# Nanobody variants against a Streptomycetaceae acyl carrier protein

The target is an acyl carrier protein from Streptomycetaceae, and the binder is a nanobody (VHH).

Target sequence: MNDITSEITGFLSAALRRQVEPDDDYFAQGLADSLFALELVTFVESRFALTVQVEDLDLDSFRTANRITEFVRSKTGATESGEAHGEGS

Starting design: QWQLVESGGGLVQAGGSLRLSCTASGFTVSNNVVGWYRQTAGNEREWVAVILGSGGALYADSVKGRFTISRDNAKNTVYLQMNSLKPEDTAVYYCLTVHNEYYQEYSWGQGTPVTVSS

A model of the two together, with the target as the first chain:
Amino acid sequence: MNDITSEITGFLSAALRRQVEPDDDYFAQGLADSLFALELVTFVESRFALTVQVEDLDLDSFRTANRITEFVRSKTGATESGEAHGEGS
Amino acid sequence: QWQLVESGGGLVQAGGSLRLSCTASGFTVSNNVVGWYRQTAGNEREWVAVILGSGGALYADSVKGRFTISRDNAKNTVYLQMNSLKPEDTAVYYCLTVHNEYYQEYSWGQGTPVTVSS
């Protein structure tokens, strides 16, 4: 998987030990708690080399993989890297 | 390995203040998410506050305006300043950090008890 969303759903699925789809709201489904939220922020900051601010969380940017993808693109200006620049980190 | 040591707990009257400390070894607090949780007898641990790698802070609604999380990078320590304490704040307070490996491991301290008397 070579796009930002696939990378995020991969992390979410591993962390929650179940299949997570891009529009799944894992907080509303009761799948995520405060500890998971800390894990997710840590993953996003490290994986995409960006900084998460408090206001990013207050805007529900982390409720779904699609929302996180939008957040990552807005912070980095990144487009999906399908082939030549896949980041498998 | 990554270790956290809490200190600063004790007995205080309602309306009083305490400052908890969480000193880290094996990693730096400046680049990691560090949080505070608390646990009362017979209950699961409850989130209290977190400081992000960015330095931004988030708080549980029950403590907003009364508690402040901060960090001192030179001392590799995270603080929880607890003001206007209430009896319902009585708990064992734990700090934790999330490892930045993709398996999402945690390190918890052993806890520091806080008792708020009325």

The starting design sits mainly against a helical stretch of the target. Its framework residues Y37, W47 and W108 gather around target S34, L35 and L38, while CDR3 covers target L35, L38, E39 and T42. CDR2 reaches a second hydrophobic patch at target V52, V54 and L57.

Numbering is sequential along each chain, not by an antibody scheme. Mutations are always in the binder and are made on the baseline, the best design so far. All structures and binding effects are computed, so they are plausible estimates rather than measurements.

## 1. L58F

What happens when a CDR2 leucine becomes phenylalanine?

Result: L58F is a large predicted loss. The leucine rests against target V54 and L57, whereas the mutant cannot be placed reliably on the target. The rigid ring may fit this patch poorly.

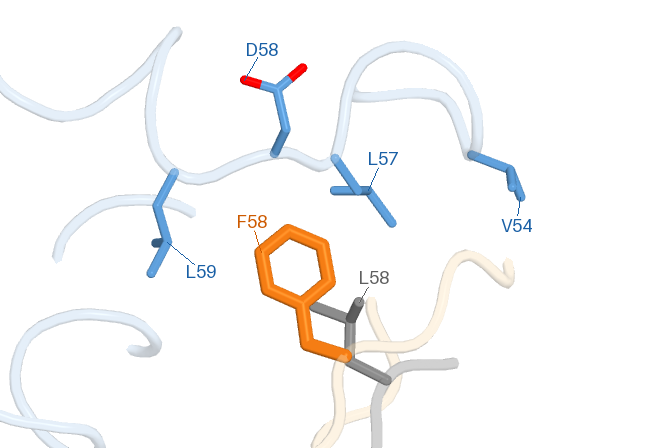
L58F near target V54, L57 and D58, with the old side chain gray, the new one orange and target residues blue. These views use one predicted model apiece and draw its polar contacts as dashes; only those that persist from model to model count as bonds in the text.

## 2. Y106V

How does valine compare with tyrosine at this CDR3 position?

Result: Computed binding goes down sharply with Y106V. The tyrosine contacts target L35 and hydrogen-bonds to target E39, and no dependable complex emerges without it. This particular baseline may rely on the larger side chain's reach.

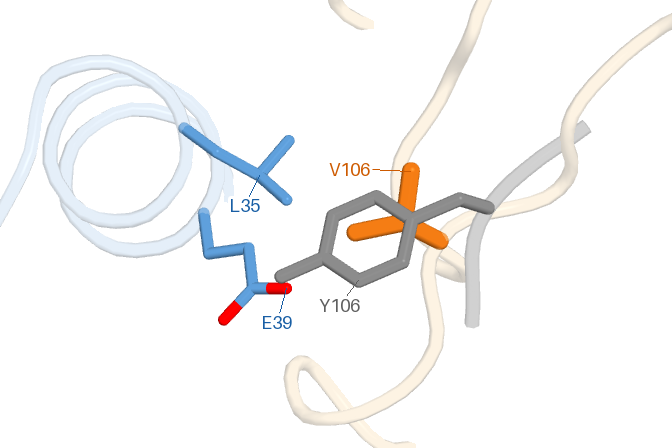
Y106V beside target L35 and E39.

## 3. E101P

What does proline do in place of a CDR3 glutamate?

Result: E101P is predicted to be helpful and joins the baseline. The glutamate has no steady partner, but proline meets target F11, T42 and F43, a largely nonpolar surface that probably suits an uncharged residue. Binder Y102 also reaches target F43, and binder L96 reaches target L38.

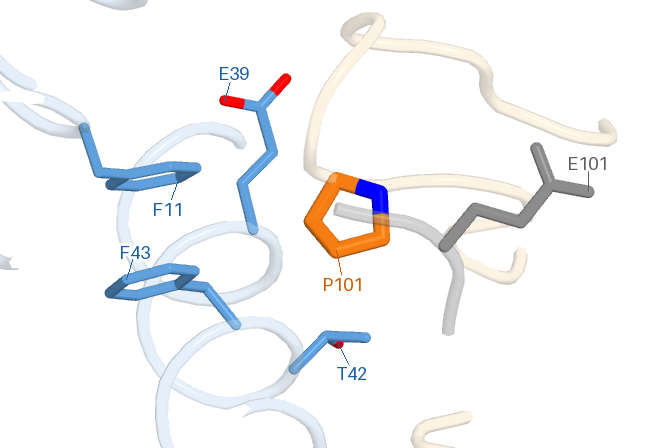
E101P near target F11, T42 and F43, with the old binder laid onto the new pose.

## 4. Q104G

What if a CDR3 glutamine gives way to glycine?

Result: Q104G is predicted to be harmless, without displacing the baseline. The glutamine touches target A15 and E39 and hydrogen-bonds to the A15 backbone, while glycine only grazes E39. A new bond from binder Y106 to the target L35 backbone may compensate.

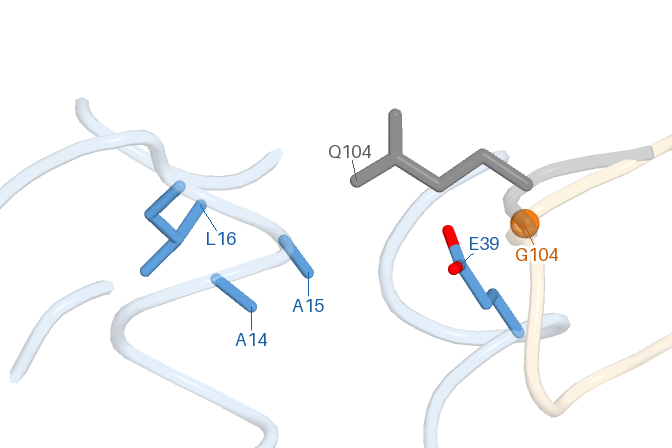
Q104G beside target A15 and E39.

## 5. L52F

How does phenylalanine fare at CDR2 position 52?

Result: L52F makes a far poorer predicted binder. The leucine lies against target Q53, V54 and L57, and the mutant has no trustworthy placement. An aromatic ring is perhaps too bulky here.

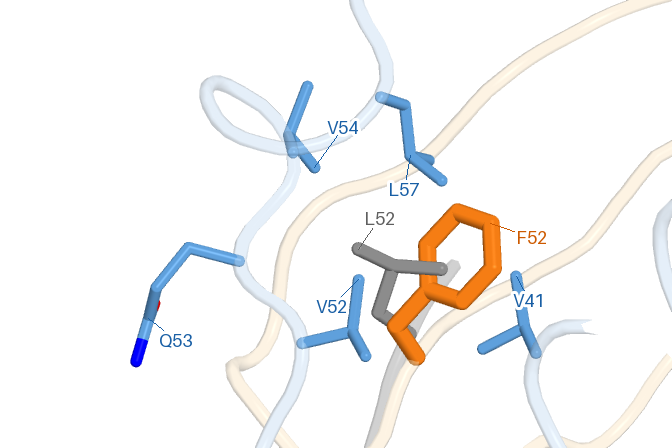
L52F among target V41, Q53, V54 and L57.

## 6. G53R+L58K

What follows from adding two positive charges to CDR2?

Result: G53R+L58K is a predicted gain, and both mutations carry forward. Where glycine has no steady contact, arginine forms a salt bridge with target E45 and a hydrogen bond to the target L50 backbone. Lysine keeps leucine's contacts with target V54 and L57 and adds a salt bridge to target D58. Both charges find acidic partners, so neither can take sole credit.

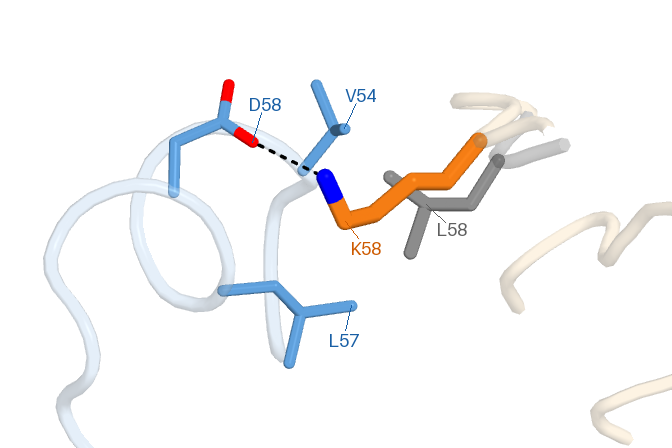
L58K beside target V54, L57 and D58.

## 7. P101Y

What changes when the CDR3 proline becomes tyrosine?

Result: P101Y leaves computed binding about level, and proline stays. Both residues contact target F11, T42 and F43. Tyrosine gives up target E39 and hydrogen-bonds to target S46, apparently an even trade.

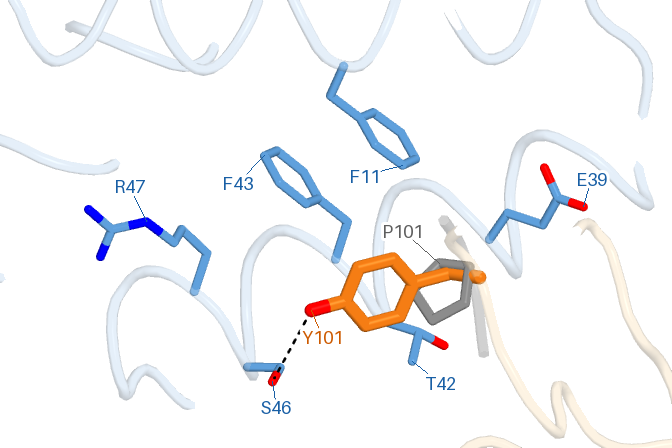
P101Y near target F11, T42, F43 and S46.

## 8. V33Y+G35L

How do two larger side chains affect CDR1?

Result: V33Y+G35L is predicted to be severely damaging. Binder V33 only skims target L38, V41, T42 and E45, and binder G35 has no stable contact. With both enlarged, the binder's position becomes uncertain. Crowding is plausible, but either mutation could be responsible.

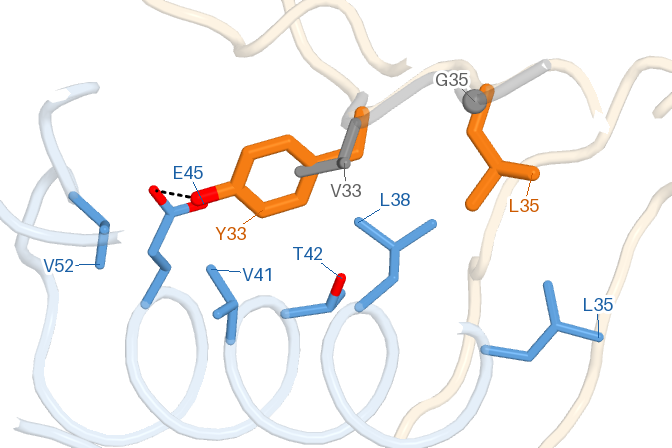
V33Y+G35L near target L35, L38, V41 and T42.

## 9. K58H+V98K

What comes of pairing histidine in CDR2 with lysine in CDR3?

Result: Computed binding goes down steeply for K58H+V98K. No reliable complex is found after replacing both the lysine that pairs with target D58 and the valine that sits on target L38, E39 and T42. Burying a charge at binder position 98 may be costly, though the two effects cannot be separated.

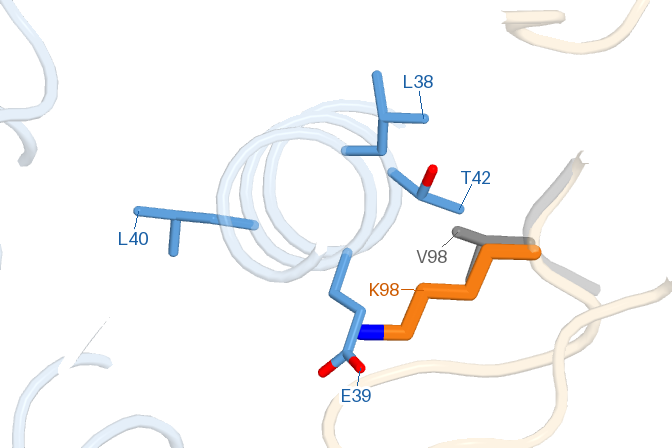
V98K near target L38, E39 and T42, with the variant laid onto the earlier design's pose.

## 10. Q104G

How does glycine at 104 behave now that the binder carries R53 and K58?

Result: This time Q104G is predicted to be advantageous and enters the baseline. Glutamine's bond to the target A15 backbone disappears, and contact with target E39 becomes faint. Meanwhile binder Y37 regains a hydrogen bond to the target L35 backbone that is lost in design 6. Glycine may let the binder settle differently, with a benefit that depends on the surrounding sequence.

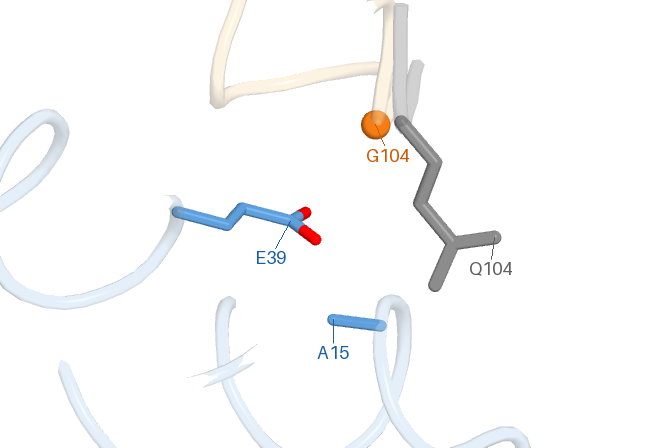
Q104G with target A15 and E39.

## 11. P101L

What does leucine do in place of the CDR3 proline?

Result: P101L brings a large predicted loss. Proline touches target T42 and F43, but leucine finds no lasting contact, and binder Y37 loses its bond to target S34. Hydrophobicity alone seems insufficient at this position.

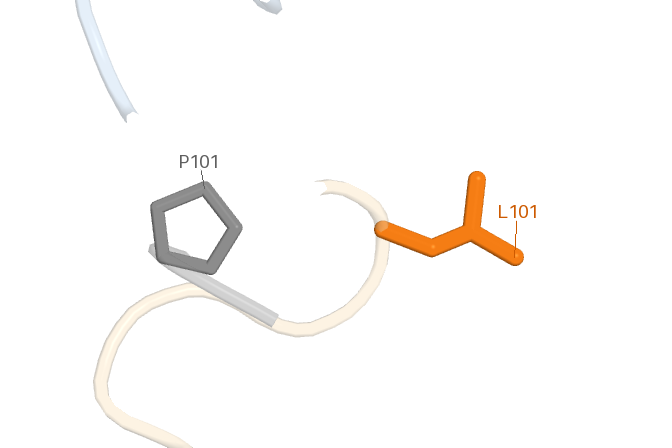
P101L, with the old binder laid onto the new pose.

## 12. L52M

How does flexible methionine compare with leucine in CDR2?

Result: L52M is predicted to be harmful. Methionine keeps target L57 but exchanges target Q53 and V54 for V52. Binder K58 also leaves target V54, and binder Y37 loses its bonds to target S34 and L35. Leucine's branched shape may seat the loop better.

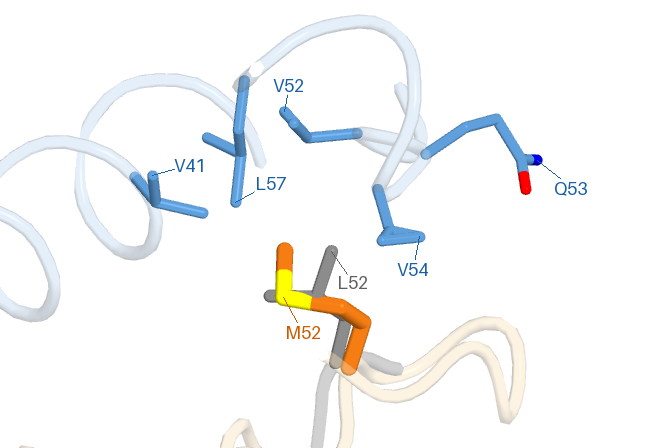
L52M among target V52, Q53, V54 and L57.

## 13. P101Y+Y106V

What happens when these two CDR3 mutations are combined?

Result: P101Y+Y106V is predicted to be tolerated, with no net change, so the baseline stands. Unlike proline, binder Y101 has no steady contact here. Binder V106 still touches target L35 and E39 without tyrosine's hydrogen bond, and the binder N100 backbone gains a bond to target S46. The contrast with design 2 suggests that the need for tyrosine at 106 depends on the rest of the binder.

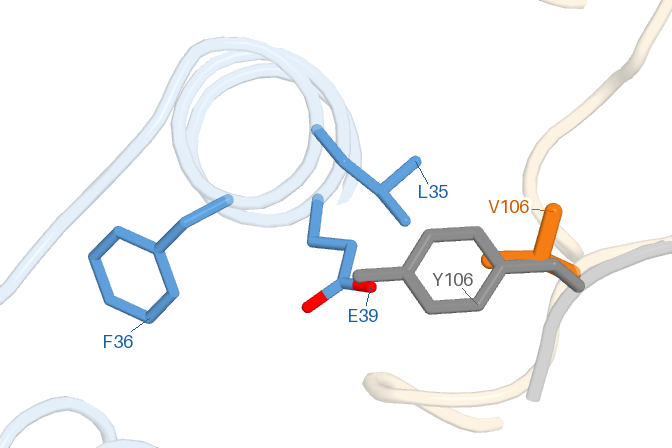
Y106V beside target L35, F36 and E39.

## 14. Y102E+G104R

What is the effect of placing opposite charges in CDR3?

Result: Y102E+G104R gives a poorer predicted binder. Glutamate retains tyrosine's contact with target F43, while arginine adds a salt bridge to target E39 and a bond to the target A15 backbone. However, binder Y37 loses its bonds to target S34 and L35, and binder W108 leaves target L35. These framework losses may outweigh the new ion pair.

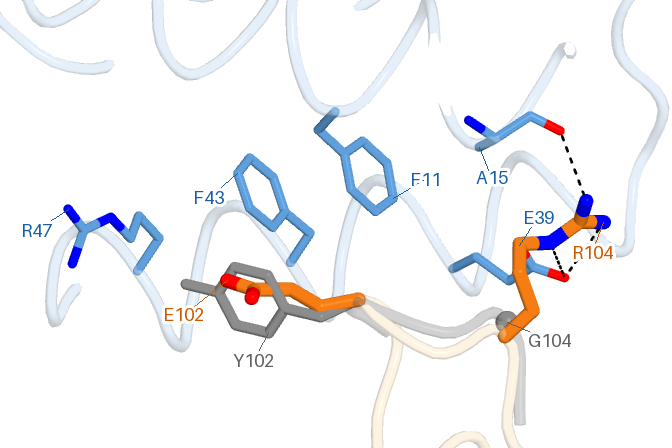
Y102E+G104R near target A15, E39 and F43.

## 15. S54T

Does an extra methyl group on this CDR2 serine matter?

Result: Computed binding goes down with S54T. Either residue merely brushes the target loop at T51, V52 and Q53, so local contacts do not explain the drop. Farther away, binder Y37 loses its bonds to target S34 and L35, and binder V50 leaves target L38.

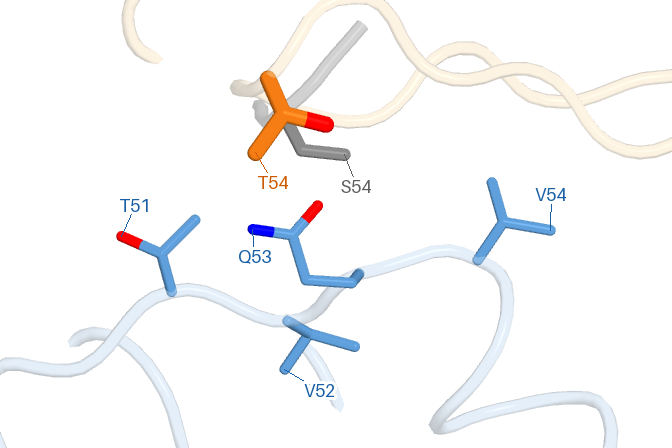
S54T beside target T51, V52 and Q53.

## 16. V33L+R53T

What if a CDR1 side chain grows while one in CDR2 shrinks?

Result: Computed binding goes up, and V33L+R53T becomes the baseline. Leucine keeps valine's contact with target L38 and extends to target V41. Threonine hydrogen-bonds to target E45, replacing arginine's salt bridge and giving up its bond to the target L50 backbone. Fuller hydrophobic contact may contribute, but neither mutation is tested alone.

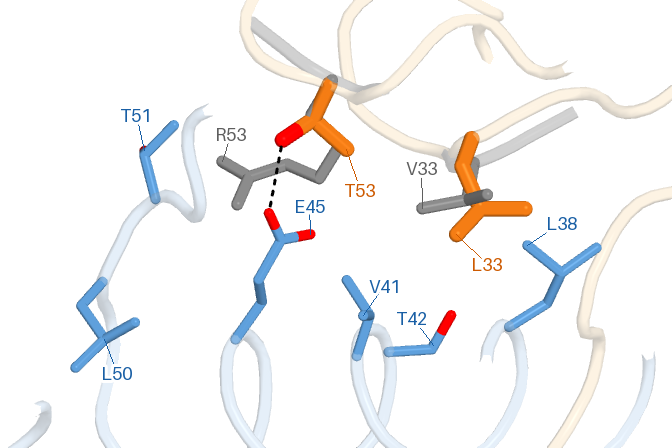
V33L+R53T near target L38, V41, E45 and L50.

## 17. L52T

How does a small polar residue fare at CDR2 position 52?

Result: L52T is predicted to be very harmful. Leucine nestles against target V54 and L57, which threonine scarcely reaches, probably leaving the patch poorly covered. Binder S54 gains a bond to target Q53, but binder V50 leaves target L38 and the bonds from binder Y37 rearrange.

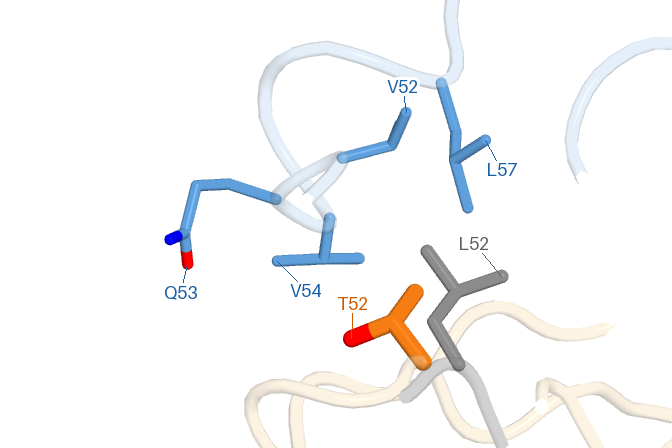
L52T among target V52, Q53, V54 and L57.

## 18. Y106F

What happens when this CDR3 tyrosine sheds its hydroxyl?

Result: Y106F is predicted to be harmless but brings no gain, so tyrosine stays. Phenylalanine keeps contact with target L35 while dropping the hydrogen bonds to target E39 and the L35 backbone. Those bonds appear dispensable in this baseline.

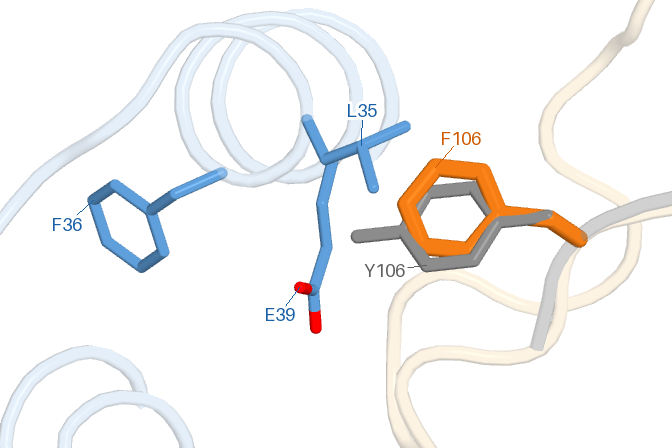
Y106F beside target L35, F36 and E39.

## Which design comes out on top?

Design 16 is the best overall and a far better predicted binder than the start. Relative to the start, it carries V33L+G53T+L58K+E101P+Q104G, and its interface is modelled with confidence.

Final design: QWQLVESGGGLVQAGGSLRLSCTASGFTVSNNLVGWYRQTAGNEREWVAVILTSGGAKYADSVKGRFTISRDNAKNTVYLQMNSLKPEDTAVYYCLTVHNPYYGEYSWGQGTPVTVSS

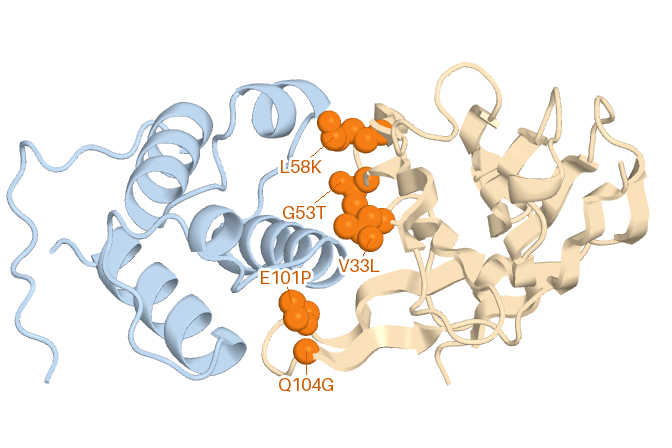
The final complex, with the target pale blue, the binder pale orange and side chains that differ from the start as orange spheres.

## What does this target want from a binder?

The predictions favor compact nonpolar residues along the target helix: binder L33, V50 and V98 around target L38, and binder P101 against target T42 and F43. Tyrosine is tolerated at binder 101, but leucine is not. Binder Y37, Y106 and W108 surround target L35, although position 106 accepts substitutes in later baselines. Several poorer designs lose the hydrogen bonds from binder Y37 to target S34 and L35, so these seem worth preserving.

At target V54 and L57, the predictions prefer leucine at binder 52 over aromatic, flexible or small polar replacements. Lysine at binder 58 covers the same patch while pairing with target D58, and threonine at binder 53 offers target E45 a hydrogen bond, though each arrives with another mutation. Small residues are favored at binder 54 and, once CDR2 is changed, at 104.

The predictions argue against phenylalanine at binder 52 or 58, and against the pairs V33Y+G35L, K58H+V98K and Y102E+G104R. An added salt bridge is no assurance of better computed binding when contacts elsewhere are lost.